The starting design is a 63-residue minibinder that sits against a helical surface of its target, a YlbF family regulator from Eubacteriales.

Starting design: SIDEIVEAHMNSLYFKLTFGNLTEKQKEELKEEFKKLLEEAGDNPVLAIKEFYIYAAELAKRQ

Target: MVEDTARRLAEELIKSEYAQKLIAAKKAYDEDLEAQNMVQEYIDMQNKFQNRLATEDVSEEEKDKFYNDINDLNNTIKARESSGGLYRSESDFNEYMQSVYGIISTAVQNAIVPDGGCSGSCSSCGGCH

The predicted pose of the binder on its target:
């Protein structure tokens, strides 16, 4: 019963516009090697700079240049249709999932701890007195 | 599985671009905390996922 309902929920999530946009965006990103190269460059820049901070003295001017370069690349990746689409679709789908699970959590909590449980003037909770 | 959920979120483009400023040490701490939250959540991962992104955002602010 509950497991069947969970399967139906998963099917509806996969059929949702949010999931379909994510699937399409992932496909577009997988076909865009330049976008993938920029993302790898972004990761490599972050890792190299973090290693330098851990092992060397880095001037404030070098830090400022790095942050500007990394921000520029981040914005370029987000502006590109394939990678920007994937970024937004991932964000949108995660928010959608959180919303759906929030509805489930609220409904279950209300069923387990009914309004006016044992802490109020609840006629349905005869044992609380 | 928990490992699959963790990898899916931490390897996403969204995470890489939003929390790329986290150090490898911070990312490892975040990964372990996410695993703990998911283990405690059982069949309901929603709170664990919310806490993961809240904690990631707090770590990113400290940079």
């Amino acid at each position: 019963m509950v497991e069947d309902t969970a399967r139906r929920l998963a099917e509806e999530l996969i059929k949702s516009e949010y999931a379909q946009k994510l699937i399409a965006a992932k496909k577009a990103y997988d076909e865009d090697l330049e976008a993938q190269n920029m993302v790898q460059e972004y990761i490599d820049m972050q890792n190299k700079f973090q290693n330098r901070l851990a092992t060397e003295d880095v001037s404030e001017e070098e830090k400022d240049k790095f942050y500007n370069d990394i921000n520029d690349l981040n914005n370029t990746i987000k502006a590109r249709e394939s990678s920007g689409g994937l970024y937004r679709s991932e964000s949108d789908f995660n928010e959608y999932m959180q919303s759906v699970y929030g509805i489930i959590s609220t409904a279950v909590q209300n069923a387990i701890v009914p309004d006016g449980g044992c802490s109020g003037s609840c006629s349905s909770c005869g044992g609380c007195h | 599985s928990i490992d699959e959920i963790v990898e899916a979120h931490m390897n996403s483009l969204y995470f890489k671009l939003t929390f790329g400023n986290l150090t490898e040490k911070q990312k490892e701490e975040l990964k372990e905390e996410f695993k703990k939250l998911l283990e405690e959540a059982g069949d309901n991962p929603v709170l664990a996922i919310k806490e993961f992104y809240i904690y990631a955002a707090e770590l990113a602010k400290r940079q």

Binder helix 2 lays L13, Y14, K16 and L17 against the target, the following loop hydrogen-bonds to target Q46 and Q50, and helix 4 meets target Q98 and Y101. All structures and binding effects here are computed, and none has been tested by experiment. Each trial alters the binder, beginning from the best design so far.

What happens with K16R and L17G together? Binder K16 rests on target I43, while L17 nestles among target Y42, I77, K78 and Y87. The variant is predicted to bind far worse, and no reliable placement emerges. Losing the leucine side chain is a likely cause, though the two replacements are not separated.

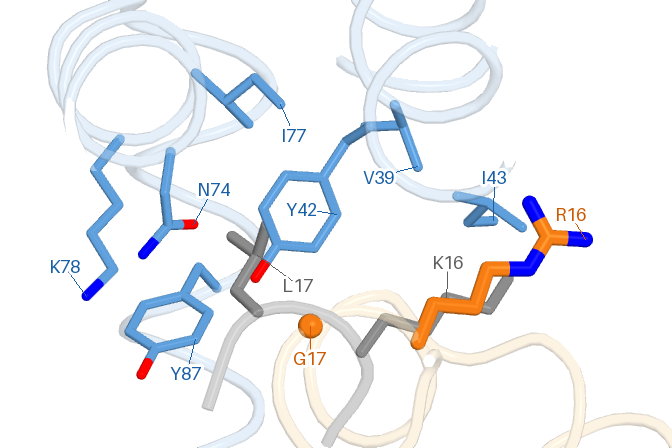
K16R and L17G near target Y42, I43, I77 and Y87, with old side chains gray, new ones orange and target residues blue. Here and below, any dashes link polar atoms that lie close in one sampled model; the discussion ignores those that don't recur across predictions.

How do Y14F and N44T fare? Binder Y14 lies against target Y87, E90 and S91, and loop residue N44 grazes target S105. Predicted binding is about the same, and neither replacement is kept. F14 retains the tyrosine's contacts, suggesting that the hydroxyl is dispensable. T44 has no lasting contact, and binder G20 loses its backbone hydrogen bond to target Q46.

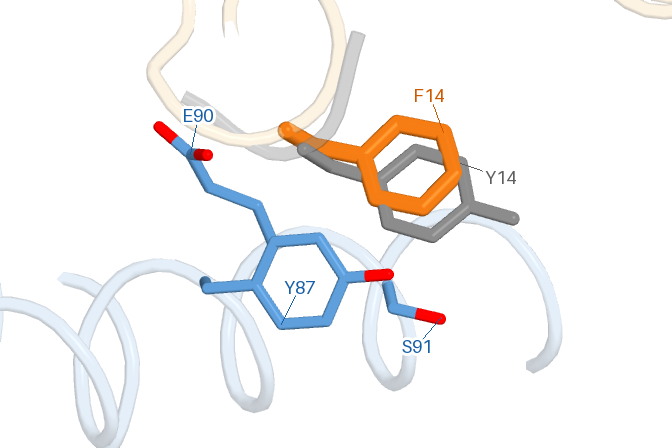
Y14F beside target Y87, E90 and S91.

What does P45T do? This proline opens binder helix 4 and has no steady partner on the target. The variant comes out ahead in the prediction, so P45T is carried forward. T45 has no partner either, but binder V46 gains contact with target M97, while G20 loses its bond to target Q46. The helix may settle differently, an indirect effect that the contacts do not establish.

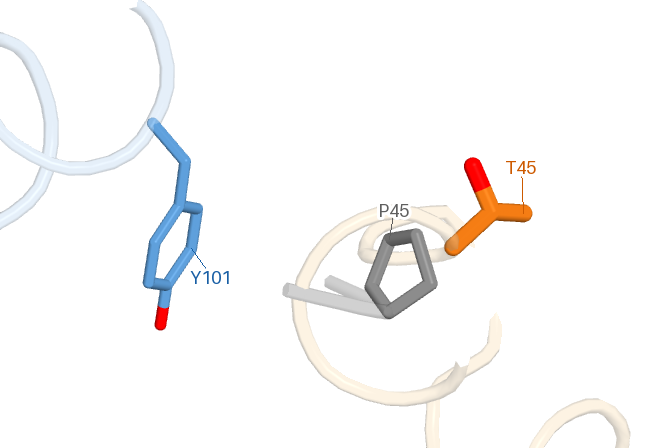
P45T with target Y101.

What follows from L17V? The leucine touches target Y42, I77, K78 and Y87 from helix 2. This design is a poorer predicted binder. Valine preserves the backbone hydrogen bonds to target Y42 and N74 but packs only against Y87, so it is probably too short to fill the site.

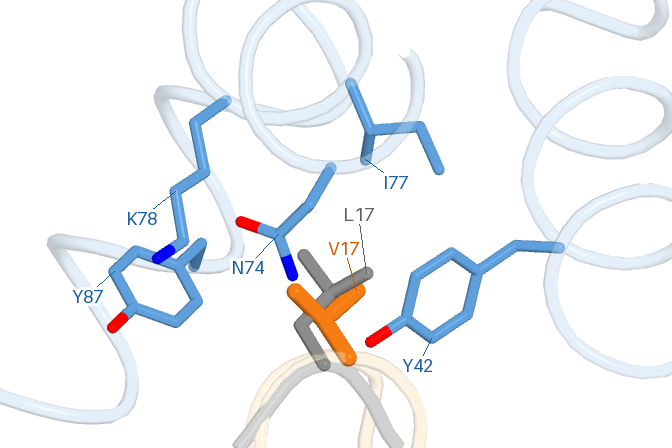
L17V among target Y42, N74, I77, K78 and Y87.

And L13D, a turn earlier on the same helix? Binder L13 fits against target V39, S83, L86 and Y87. The result is expected to be a much weaker binder, with no dependable bound arrangement. Burying a carboxylate in this largely nonpolar patch would likely be costly.

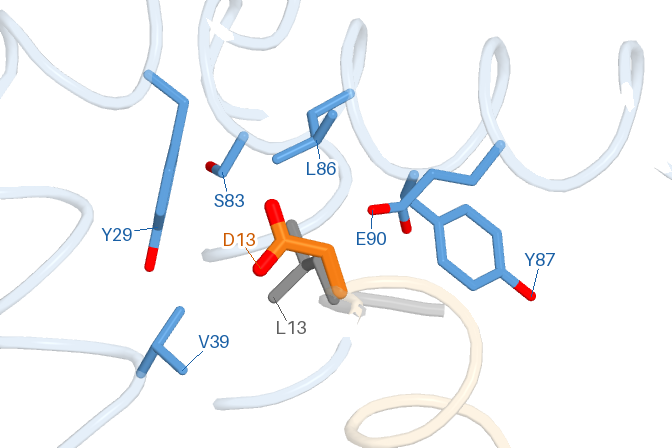
L13D, laid onto the earlier design's pose, near target V39, S83, L86 and Y87.

How does V46E change things? On binder helix 4, the valine touches target M97, Q98 and Y101, with a backbone hydrogen bond to Q98. The variant is predicted to bind better, and V46E joins P45T. Glutamate still lies against M97 and Y101, keeps the backbone bond and adds a side-chain hydrogen bond to Q98. Its carbon stem seems to stand in for valine while its tip finds a polar partner.

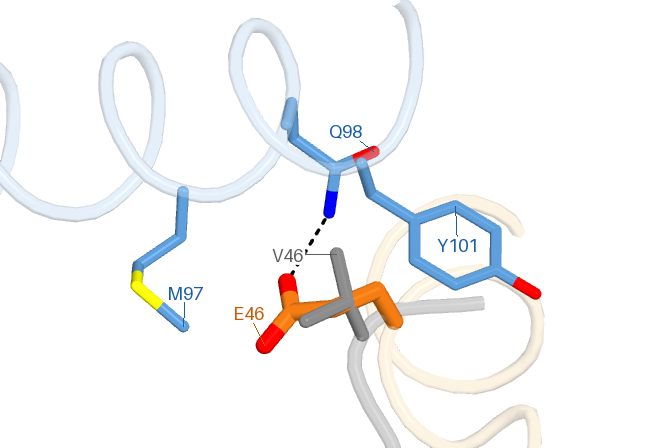
V46E against target M97, Q98 and Y101.

What is the effect of I49S? This helix 4 isoleucine only brushes target Q98. The design falls far behind in the prediction and cannot be placed with confidence. So light a contact does not explain the loss; the isoleucine may instead support the binder's own fold.

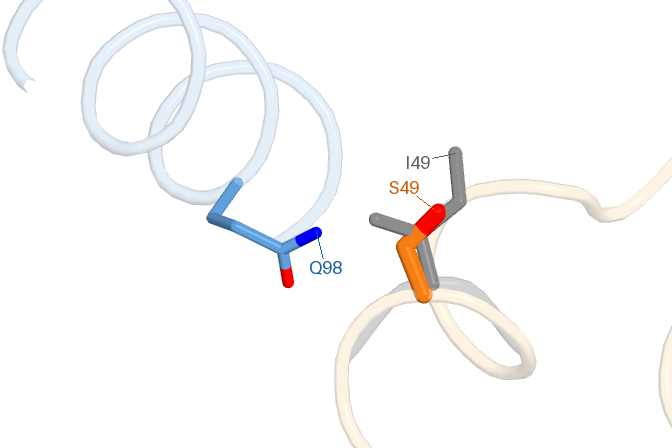
I49S, laid onto the earlier design's pose, near target Q98.

Where does T23V lead? The threonine, in the loop after binder helix 2, just reaches target Q50. The variant is a far poorer predicted binder. Valine packs against Q50, but backbone hydrogen bonds disappear between binder G20 and target Q50 and between binder E46 and target Q98. The threonine hydroxyl may help shape the loop.

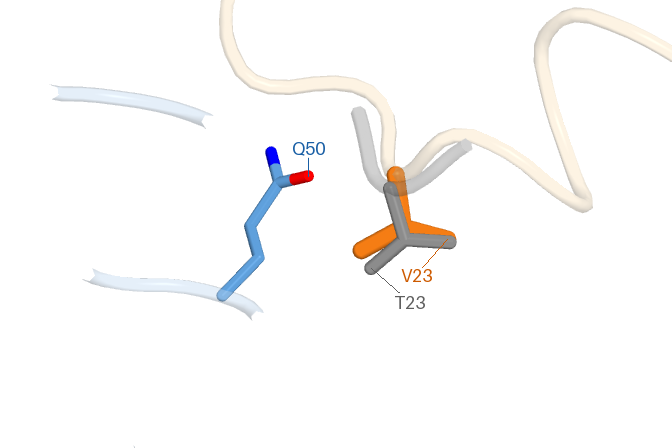
T23V beside target Q50.

What about N44Y? In the best design so far, binder N44 both leans on target Y101 and hydrogen-bonds to it. Binding is predicted to be worse. The new tyrosine makes no lasting target contact, probably because its bulky ring cannot sit where the small amide does.

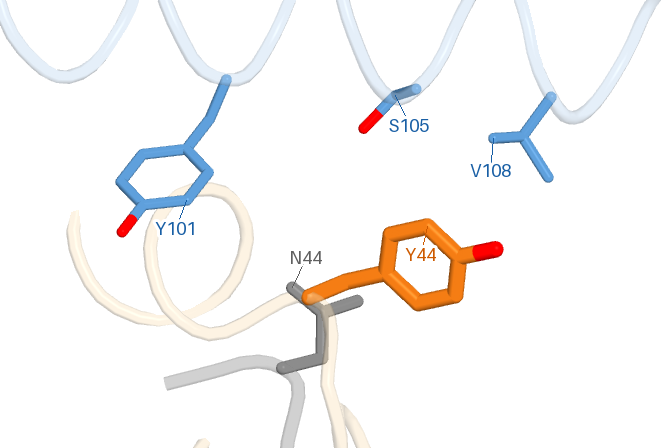
N44Y near target Y101, S105 and V108.

How does the pair N44Q and E46R perform? Binder N44 bonds to target Y101, while E46 touches target M97 and Y101 and bonds to Q98. This variant is expected to be a far weaker binder, and its position on the target is uncertain. The longer amide, the bulkier and oppositely charged arginine, or both could disrupt this patch.

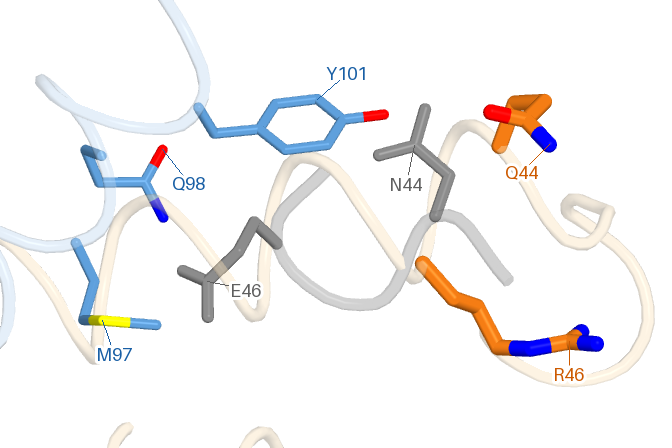
N44Q and E46R, laid onto the earlier design's pose, near target M97, Q98 and Y101.

What if E24K accompanies N44Y? E24, on binder helix 3, skims target N47 and Q50, and N44 holds target Y101. The pair comes out behind in the prediction. K24 remains peripheral and Y44 again loses contact, although binder L47 now meets target Y101. Since N44Y alone has a similar outcome, it probably accounts for the loss.

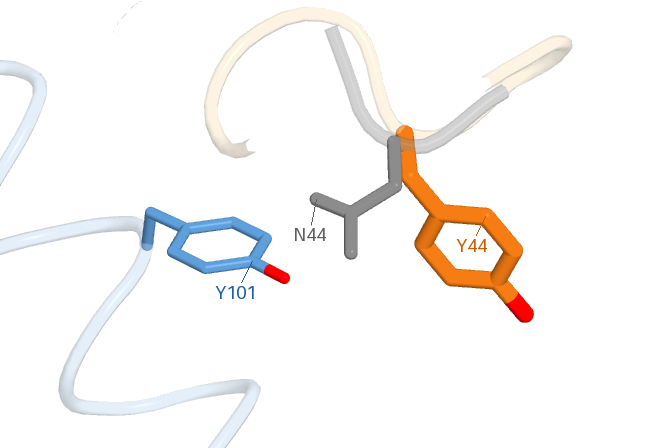
N44Y with target Y101.

What comes of I49E? The binder's isoleucine has only a glancing contact with target Q98. The design is predicted to bind much worse. E49 finds no steady partner, and binder E46 loses its side-chain hydrogen bond to Q98. Together with the serine trial, this suggests that nonpolar bulk here helps position helix 4.

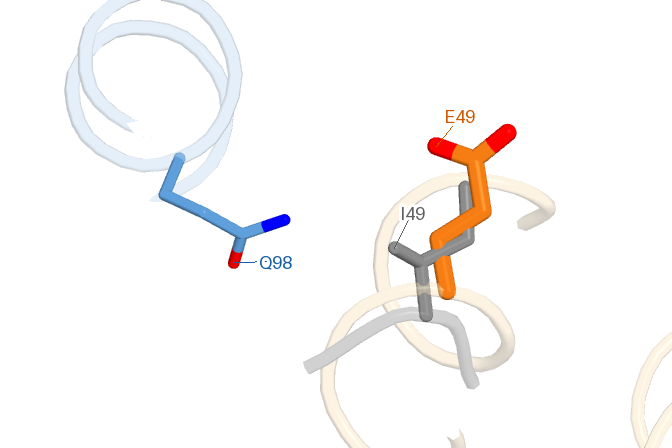
I49E near target Q98.

How does K50H compare? This lysine on binder helix 4 lightly touches target Q98. The variant is a poorer predicted binder. Histidine packs against Q98, but binder E46 loses its backbone hydrogen bond to that residue, so the ring may gain its contact by displacing a more useful one.

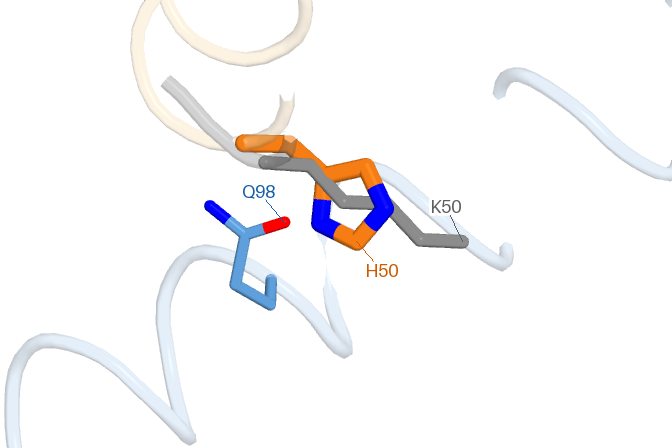
K50H beside target Q98.

What do K36E and I54E do together? They sit on binder helices 3 and 4, respectively, and neither original residue steadily touches the target. The design is expected to be a stronger binder, and both replacements are kept. Neither glutamate makes a lasting contact, so the contacts leave the gain unexplained. Altered overall charge or helix stability might contribute, and neither replacement can be credited alone.

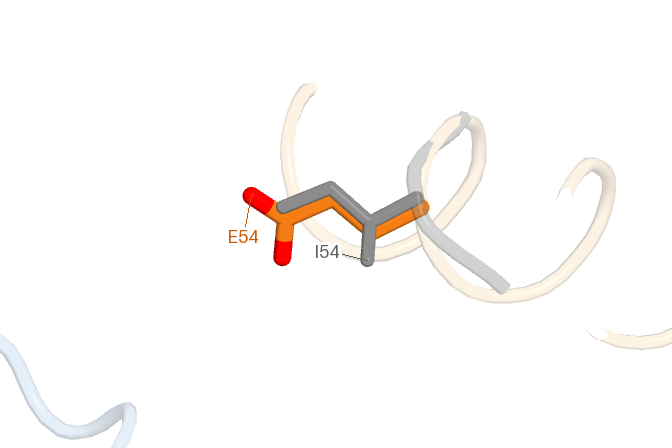
I54E, with no target residue close enough to be drawn.

What results from L17K with N21Q? Binder L17 lies among target Y42, I77, K78 and Y87, and loop residue N21 has a backbone hydrogen bond to target Q50. The variant comes out far behind in the prediction, with no convincing fit to the target. A positive charge in a mostly nonpolar site beside target K78 is a plausible cause, though N21Q may contribute.

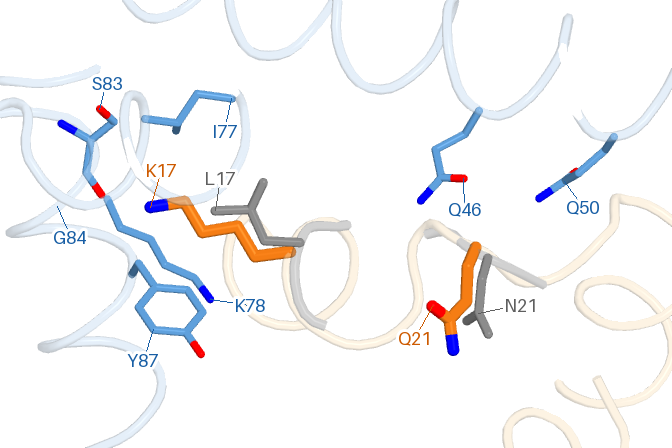
L17K and N21Q, laid onto the earlier design's pose, near target Q50, I77, K78 and Y87.

What happens with E46D? In the best design so far, binder E46 rests on target M97 and Y101, though it no longer shows hydrogen bonds to Q98. The variant is predicted to bind far worse. Aspartate keeps Y101 and bonds to target S105 but loses M97, while binder I49 settles against target Q98. With charge unchanged, the likely difference is the nonpolar surface that glutamate and valine both offer M97.

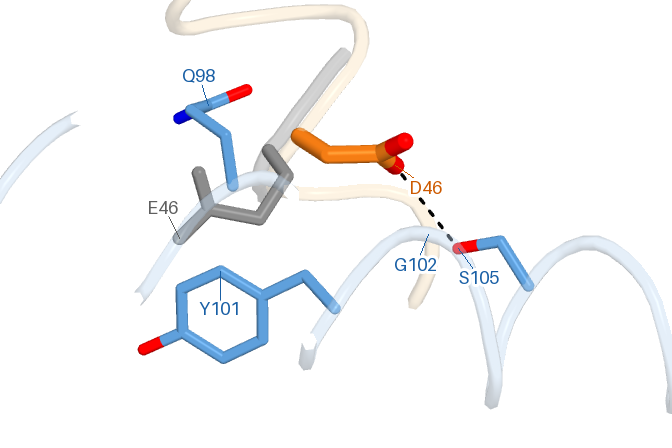
E46D, with the old binder laid onto the new pose, near target Q98, Y101, G102 and S105.

The best design overall carries K36E, P45T, V46E and I54E. It is predicted to bind far better than the start, and its interface is modeled with confidence.

Final design: SIDEIVEAHMNSLYFKLTFGNLTEKQKEELKEEFKELLEEAGDNTELAIKEFYEYAAELAKRQ

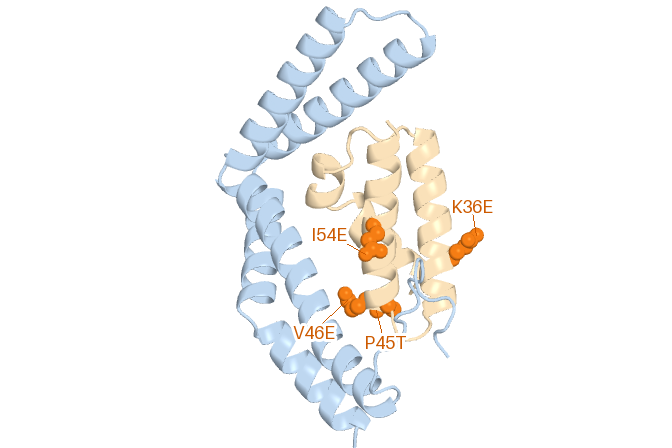
The whole final complex, with the target pale blue, the binder pale orange and the side chains that differ from the start as orange spheres.

Against this target, the predictions favor leucines at binder positions 13 and 17, filling the largely nonpolar sites around target Y87, with an aromatic ring at 14 alongside them. The next loop should keep threonine at 23 and a shape that lets residues 20 to 22 make backbone hydrogen bonds to target Q50. Around target M97 and Y101, they favor the binder's small amide at 44, threonine over proline at 45 and glutamate at 46. Binder K50 against target Q98 and binder Y53 bonded to target N94 complete that patch, while isoleucine at 49 and the glutamate pair at 36 and 54 are favored with little or no direct contact.

The predictions argue against charge at binder positions 13 or 17, a shorter side chain at 17, a polar one at 49, aspartate at 46, tyrosine at 44, and extra packing at 23 or 50 that comes at the cost of backbone hydrogen bonds.